# Nanobody design against an HflD homolog

The target was the high frequency lysogenization protein HflD homolog from Xanthomonadales.

Target sequence: MKDRALALAALLQALEAVTRLARQGQVPQELAEPLIASAFRIDADSTEAVYGGAAHLRVGLQLLAAHAGGQPGSSAPLARMGMNVLQVERSLAARQEMLRGLGRGIEDLAQASGHLPMLDPARLSGLGELYAQTISKLTPRVMVQGEPTVLSRSDVVLQIRALLMAAVRAAVLWRQLGGSYWDFFLRRGAIAEAARRWLRTIES

Starting nanobody, numbered sequentially along the chain: DVQLQASGGGSVQAGGSLRLSCVASQNIDGSLSLGWYRQVPGSQRERVALISYWSISYAGSVEGRFTISRDNAKNSIYLQMNNLKPEDSAVYYCRATFSRAYWGQGTQVTVSS

The predicted pose of the binder on its target:
């Protein structure tokens, strides 16, 4: 459960970053950076290492504890968006050609941009384009609500898509760890406790 | 604790083929990544082939000659090595990552010219 909770925390943090970006046109670098980096970490030594350490997911862990426990600070739109990403990931898992295309695209982008900062516009645009060419064609579509003037900017849309790629990466991880929809019906208390355990570990 | 048992190494003439196998003590269906690495004495272990959640990748020196595969029903990972060269001689290790990484004990591959 501890590793599944980390994947769900990453999912919620990516979608929180999407929400802030869609409303304000920007998002804190420390919120987004570990999520974007995870898309390029194809061979990590642990679940925690996918994100460079659990401390990078503090916001996601706080959101997960609130959502699983039904606490103040939860958001029904955020939870619905999270479920939507999990459904999109199931569609992706059935599409072997699309998965191969994603893998090739990530490798090409990593090679072309390996010397650049993780949040460099070239990386974000590349991930956003790759998302648009692949996952955006799946059903259901992940709908992002925000400020219309912000969402009219192509640079913002590409950054949102890059973060949606990271959200799907987290959903893949969750499924690989044995995550299922039954967790949300039968194991909400365990999810919330795992999130709180991670938060205590980060404080030490 | 996951145990990985590697086998299939041996001696072969240049241009020959070998197939390495690695059996895991648990279901590999839930793995984050599966890979083969090799090490020559005095050098660092290098990645040869990887199955990740996005793709399959190979070291440039083996691309087109080596193929990694998996059989979830047998909890097994394979490395088909064709057109072997003397520089492919090494100890080959399988690796599987679940919540953490686990390594096989290694199997020796020796390619003579």
């Amino acid at each position: 459960m501890k590793d599944r909770a980390l994947a769900l925390a990453a999912l919620l943090q990516a979608l929180e970053a999407v929400t802030r970006l869609a409303r304000q046109g920007q998002v804190p670098q420390e919120l987004a950076e570990p999520l974007i980096a995870s898309a390029f970490r194809i061979d990590a030594d642990s679940t925690e290492a996918v994100y460079g350490g659990a401390a990078h997911l503090r916001v996601g862990l706080q959101l997960l504890a609130a959502h699983a426990g039904g606490q103040p600070g939860s958001s029904a739109p955020l939870a619905r968006m999270g479920m939507n990403v999990l459904q999109v990931e199931r569609s992706l898992a059935a599409r072997q050609e699309m998965l191969r295309g994603l893998g090739r695209g990530i490798e090409d982008l990593a090679q072309a941009s390996g010397h650049l900062p993780m949040l460099d516009p070239a990386r974000l645009s590349g991930l956003g384009e790759l998302y648009a060419q692949t996952i955006s064609k799946l059903t259901p579509r992940v709908m992002v609500q925000g400020e219309p003037t912000v969402l009219s900017r192509s640079d913002v849309v590409l950054q949102i898509r890059a973060l949606l790629m990271a959200a799907v990466r987290a959903a893949v991880l969750w499924r690989q760890l044995g995550g299922s929809y039954w967790d949300f019906f039968l194991r909400r208390g365990a999810i919330a406790e795992a999130a709180r355990r991670w938060l205590r570990t980060i404080e030490s | 604790d996951v145990q990985l048992q590697a086998s299939g190494g041996g001696s072969v003439q240049a241009g020959g083929s070998l197939r390495l196998s690695c059996v895991a003590s648990q279901n590999i269906d839930g793995s984050l990544s599966l890979g083969w690495y090799r090490q020559v004495p005095g050098s660092q272990r290098e990645r040869v082939a990887l199955i990740s959640y996005w793709s399959i990748s190979y070291a440039g020196s083996v691309e087109g000659r080596f193929t990694i595969s998996r059989d979830n029903a047998k909890n097994s990972i394979y490395l088909q090595m064709n057109n072997l060269k003397p520089e492919d001689s090494a100890v080959y290790y399988c690796r599987a990552t679940f919540s953490r990484a686990y390594w096989g004990q290694g199997t020796q591959v020796t390619v003579s010219s």

All structures and binding effects here were computed, not measured.

## 1. Y53Q/R95I

The thing to know about Y53Q/R95I is that it greatly weakened predicted binding, leaving the starting design as the incumbent. In CDR2, Y53 had hydrogen-bonded to the target's A39 backbone and rested against I42, R169 and V172. In CDR3, R95 had formed a salt bridge with target D45. Without the ring and the charge, the candidate could not be placed reliably.

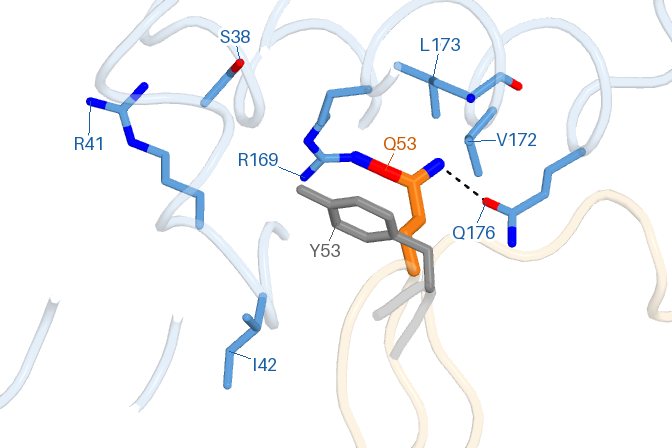
Y53Q near target I42, R169 and V172, with the old side chain gray, the new one orange and target residues blue. The close-ups each come from a single predicted structure, whose polar contacts are dashed; some don't hold up in repeat predictions, and the text doesn't count them.

## 2. R95G

Mutant R95G showed sharply diminished predicted binding and was dropped. Glycine removed the salt bridge to target D45, and no dependable complex emerged. This edit stood alone, suggesting that the arginine was an anchor on the target's acidic loop.

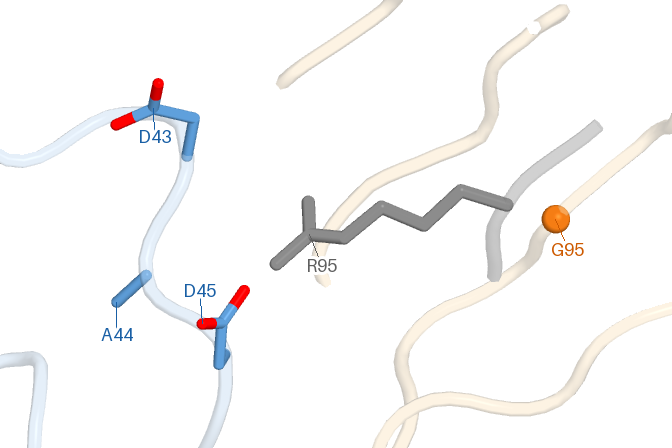
R95G beside target D43, A44 and D45.

## 3. W54E/S55L

The binder with W54E/S55L fell far below the incumbent in predicted binding and was discarded. In CDR2, W54 had lain against target L102, G103, I106, M165 and R169 and hydrogen-bonded to the A39 backbone, while S55 only grazed G103 and E107. The new binding mode was uncertain, but a carboxylate probably suited that largely nonpolar patch poorly.

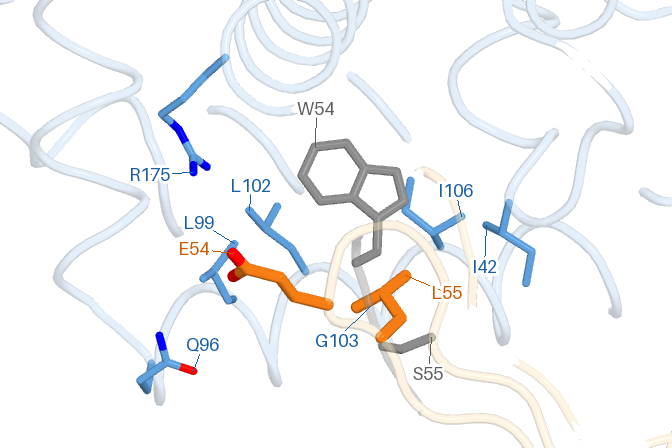
W54E/S55L laid onto the earlier pose, near target L102, G103 and I106.

## 4. G30Q/S52F/S99L

G30Q/S52F/S99L greatly weakened the predicted interaction and was not kept. G30 in CDR1 had brushed target Q176, S52 in CDR2 had sat against I42, and S99 in CDR3 had shared a backbone hydrogen bond with T47. All three grew larger, and with no trustworthy pose, none could be singled out.

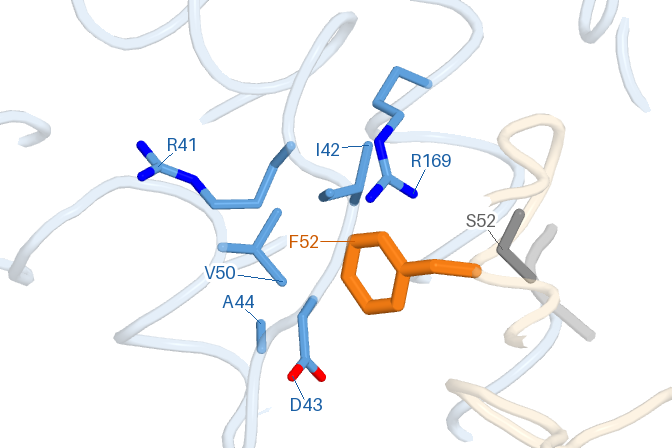
S52F near target I42, D43 and R169.

## 5. Y53F/R95L

For mutant Y53F/R95L, predicted binding was greatly diminished, and the incumbent stayed. Phenylalanine kept the ring but lacked the hydroxyl, leucine could not pair with target D45, and the pose became unreliable. Losing R95 had already been enough to do that, so little was learned about Y53.

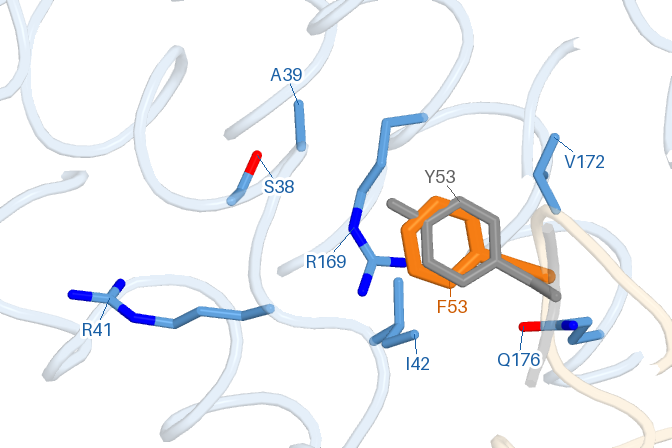
Y53F near target A39, I42, R169 and V172.

## 6. G30R/S33T/I56R

The binder with G30R/S33T/I56R was predicted to outbind the incumbent by a wide margin, and replaced it. In CDR1, R30 lay against target Q176, which glycine had only brushed, and T33 turned a marginal contact into a hydrogen bond to the I42 backbone. In CDR2, I56 had lacked a steady partner, whereas R56 made a salt bridge and a backbone hydrogen bond with target E107, despite the like charge of R104 nearby.

Binder D29 also gained a salt bridge to target R175 and a backbone hydrogen bond to Q176, and binder L32 met S46. Binder Y53 left A39, I42 and R169. The added polar pairings plausibly helped, but no edit was tested alone.

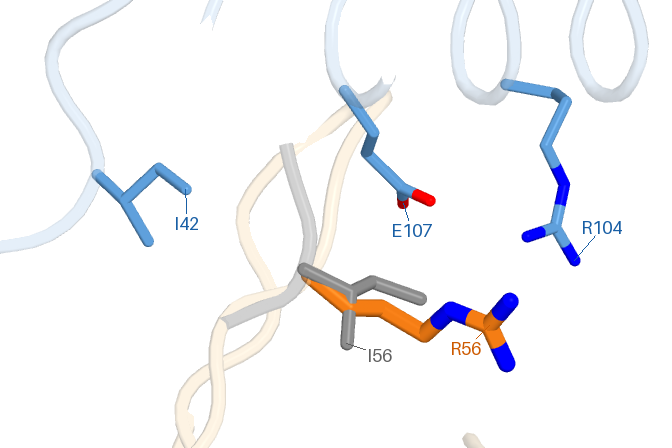
I56R near target R104 and E107, with the old binder laid onto the new pose.

## 7. S31K/L50R/S52A

The thing to know about S31K/L50R/S52A is that it severely weakened predicted binding, so it was dropped. S31 in CDR1 had made a backbone hydrogen bond to target Q176. In CDR2, L50 and S52 had both rested on target I42, with L50 also reaching D43. Disturbing the cover over I42 may have mattered, though no credible pose was available to show it.

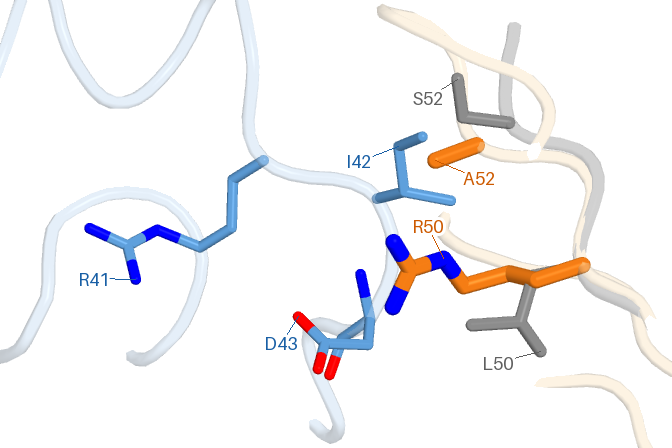
L50R/S52A laid onto the earlier pose, beside target I42 and D43.

## 8. Y53E/S55L

Mutant Y53E/S55L had much diminished predicted binding and was rejected. Y53 had by now been lying against target L99 and V172 and hydrogen-bonding to R175, whereas E53 only met Q176. L55 traded serine's contact with target E107 for I42, G103 and I106. Binder S57 gained a hydrogen bond to E107, but the binder's D29 salt bridge and T33 hydrogen bond disappeared. The extra nonpolar contact apparently could not offset these losses.

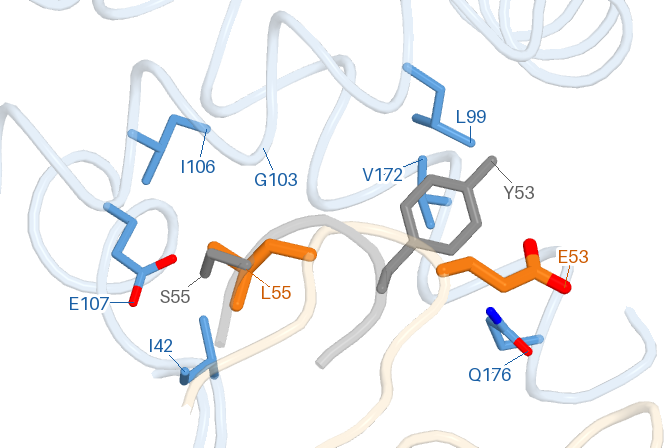
Y53E/S55L among target I42, L99, I106, V172 and Q176.

## 9. L32F/L50F

The binder with L32F/L50F badly underperformed the incumbent in the prediction and was set aside. L32 in CDR1 had touched target S46, and L50 had covered I42 and D43. The rings may have been too bulky, but the complex was too uncertain to say which mattered.

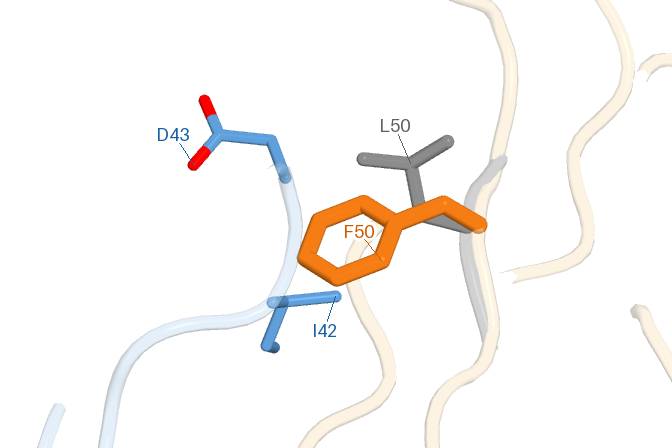
L50F laid onto the earlier pose, beside target I42 and D43.

## 10. L32I

L32I strengthened the predicted interaction and became part of the incumbent. Where leucine had touched target S46, isoleucine nestled against T47 and L173, so its branching probably fitted this more nonpolar spot better. Binder T33 gained packing against target I42 and binder T97 a hydrogen bond to the A44 backbone, while binder D29 lost its bond to Q176.

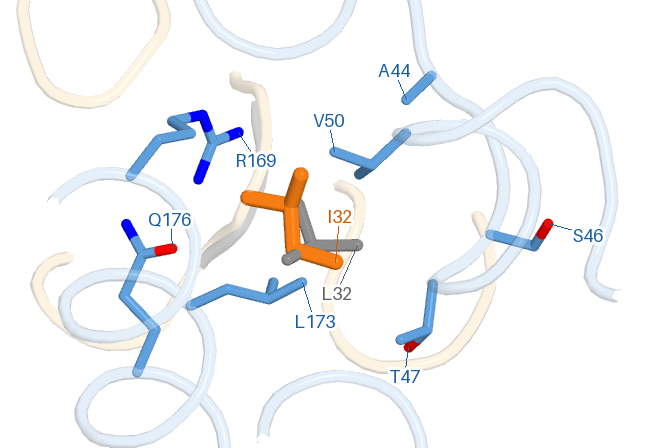
L32I among target S46, T47, V50 and L173.

## 11. I51W/S52F

In mutant I51W/S52F, predicted binding was greatly diminished, and neither edit was kept. I51 in CDR2 had skimmed target I42, and W51 found no lasting partner. F52 kept serine's contact with I42 and added R169. However, binder Y53 and W54 lost their hydrogen bonds to target R175 and A39, suggesting that the added bulk displaced the loop.

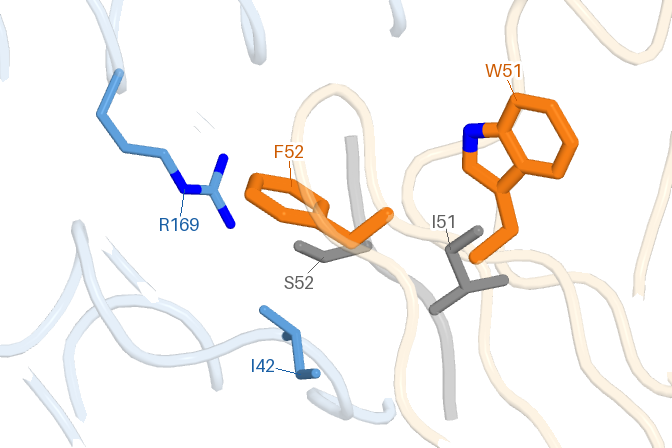
I51W/S52F near target I42 and R169.

## 12. R30Y/R56T

The binder with R30Y/R56T was predicted to trail the incumbent by far and was discarded. The pose shifted: Y30 left target Q176 to hydrogen-bond with E89 and lie against A93 and L99. T56, short and neutral, lost arginine's salt bridge and barely reached E107. Binder S31 and T33 lost their hydrogen bonds, and binder I32 left L173. The new contacts seemed a poor trade, though either edit could have driven the shift.

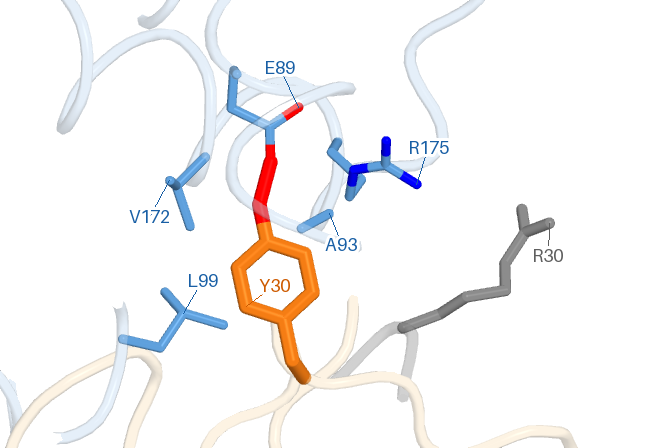
R30Y near target E89, A93 and L99, with the old binder laid onto the new pose.

## 13. D29E/A101D

The thing to know about D29E/A101D is that it left predicted binding about the same, so the incumbent stood. In CDR1, the longer E29 lost aspartate's salt bridge to target R175. In CDR3, D101 replaced a backbone hydrogen bond to target D45 with a like-charge approach. Binder T33 gained a hydrogen bond to the A44 backbone as binder T97 lost one. The contacts did not explain why this cost so little.

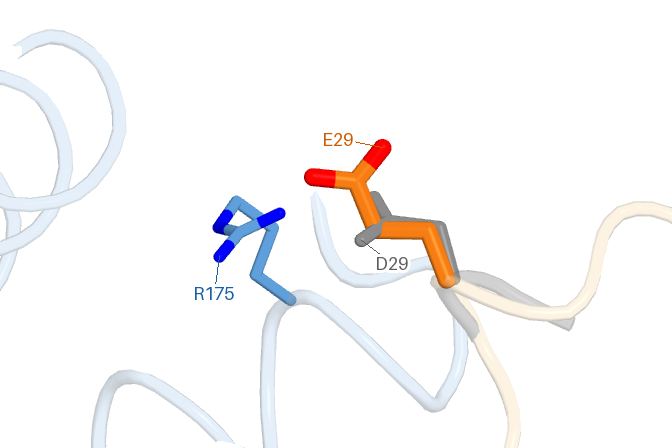
D29E beside target R175.

## 14. D29Y/L50I

Mutant D29Y/L50I showed diminished predicted binding and was dropped. Y29 exchanged the salt bridge with target R175 for hydrogen bonds and packing at R175 and Q176. I50 kept leucine's partners, I42 and D43, but binder T33 lost its packing against I42. Since candidate 13 had tolerated losing both that packing and the salt bridge, the cause remained unclear.

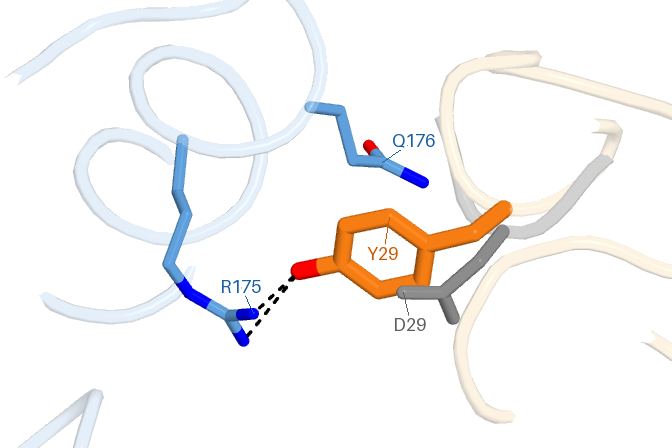
D29Y beside target R175 and Q176.

## 15. I28T

The binder with I28T roughly matched the incumbent in predicted binding and was not adopted. Neither side chain at this CDR1 position touched the target steadily, which fitted the result, although binder S99 regained its backbone hydrogen bond with target T47.

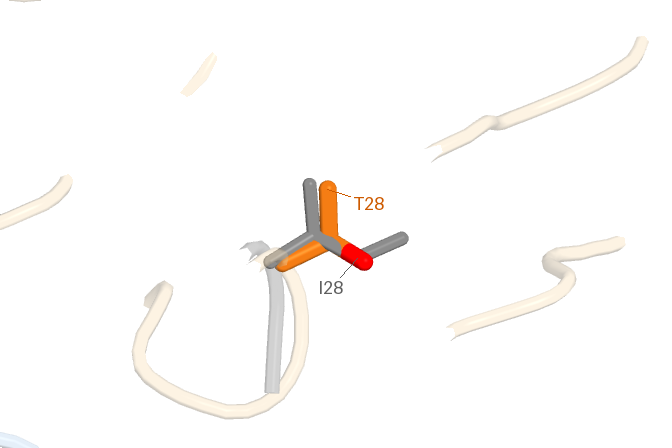
I28T, with no target residue close enough to draw.

## 16. I28T/L34M

I28T/L34M strengthened the predicted interaction, and both edits were kept. Neither CDR1 position held a steady target contact before or after. Binder D29 regained its backbone hydrogen bond to target Q176, and framework R47 its salt bridge with target D43. Because I28T alone had been neutral, L34M probably contributed, alone or together with T28, perhaps by adjusting how the loop sat.

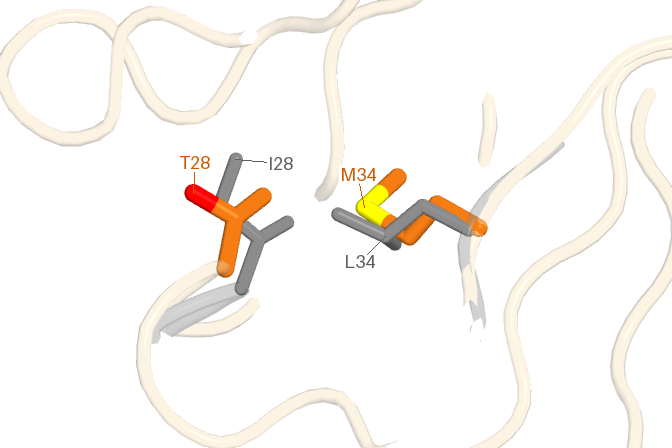
I28T/L34M, with no target residue close enough to draw.

## The final design and what the target favors

Candidate 16 was the best overall. It carried I28T/G30R/L32I/S33T/L34M/I56R and was predicted to bind far better than the start, with a confidently modelled interface.

Final sequence: DVQLQASGGGSVQAGGSLRLSCVASQNTDRSITMGWYRQVPGSQRERVALISYWSRSYAGSVEGRFTISRDNAKNSIYLQMNNLKPEDSAVYYCRATFSRAYWGQGTQVTVSS

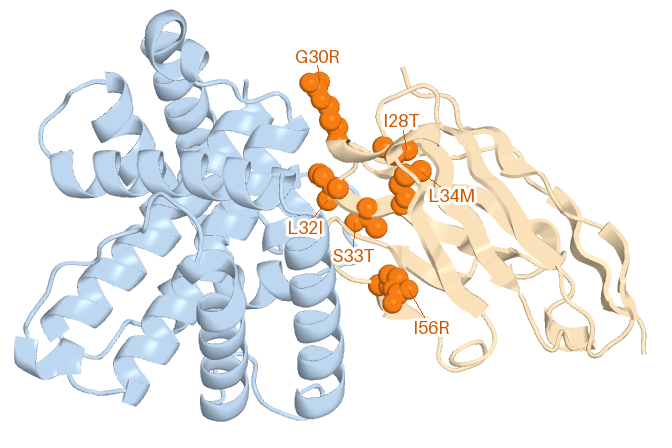
The final complex, with the target pale blue, the binder pale orange and side chains that differ from the start as orange spheres.

The predictions favored positive charge facing the target's acidic sites. Binder R95 had the clearest support. It paired with target D45 at first and with D43 in the end, where binder R47 joined it. Binder R56 paired with target E107.

On the target's helices, the favored arrangement put binder W54 against L99, L102, I106 and M165, and binder Y53 against L99 and V172, although neither was edited alone. Isoleucine at binder position 32 suited target T47, V50 and L173. Around target I42, the best design kept modest side chains: T33, L50, S52 and S55. Binder D29, R30 and S31 engaged target R175 and Q176, though the D29 salt bridge appeared dispensable. Behind the interface, the T28/M34 pair was favored.

The predictions disfavored removing binder R95. They also went against every candidate that replaced Y53, W54, L50 or R56, or put phenylalanine at 52 or leucine at 55, though those edits always came in combination.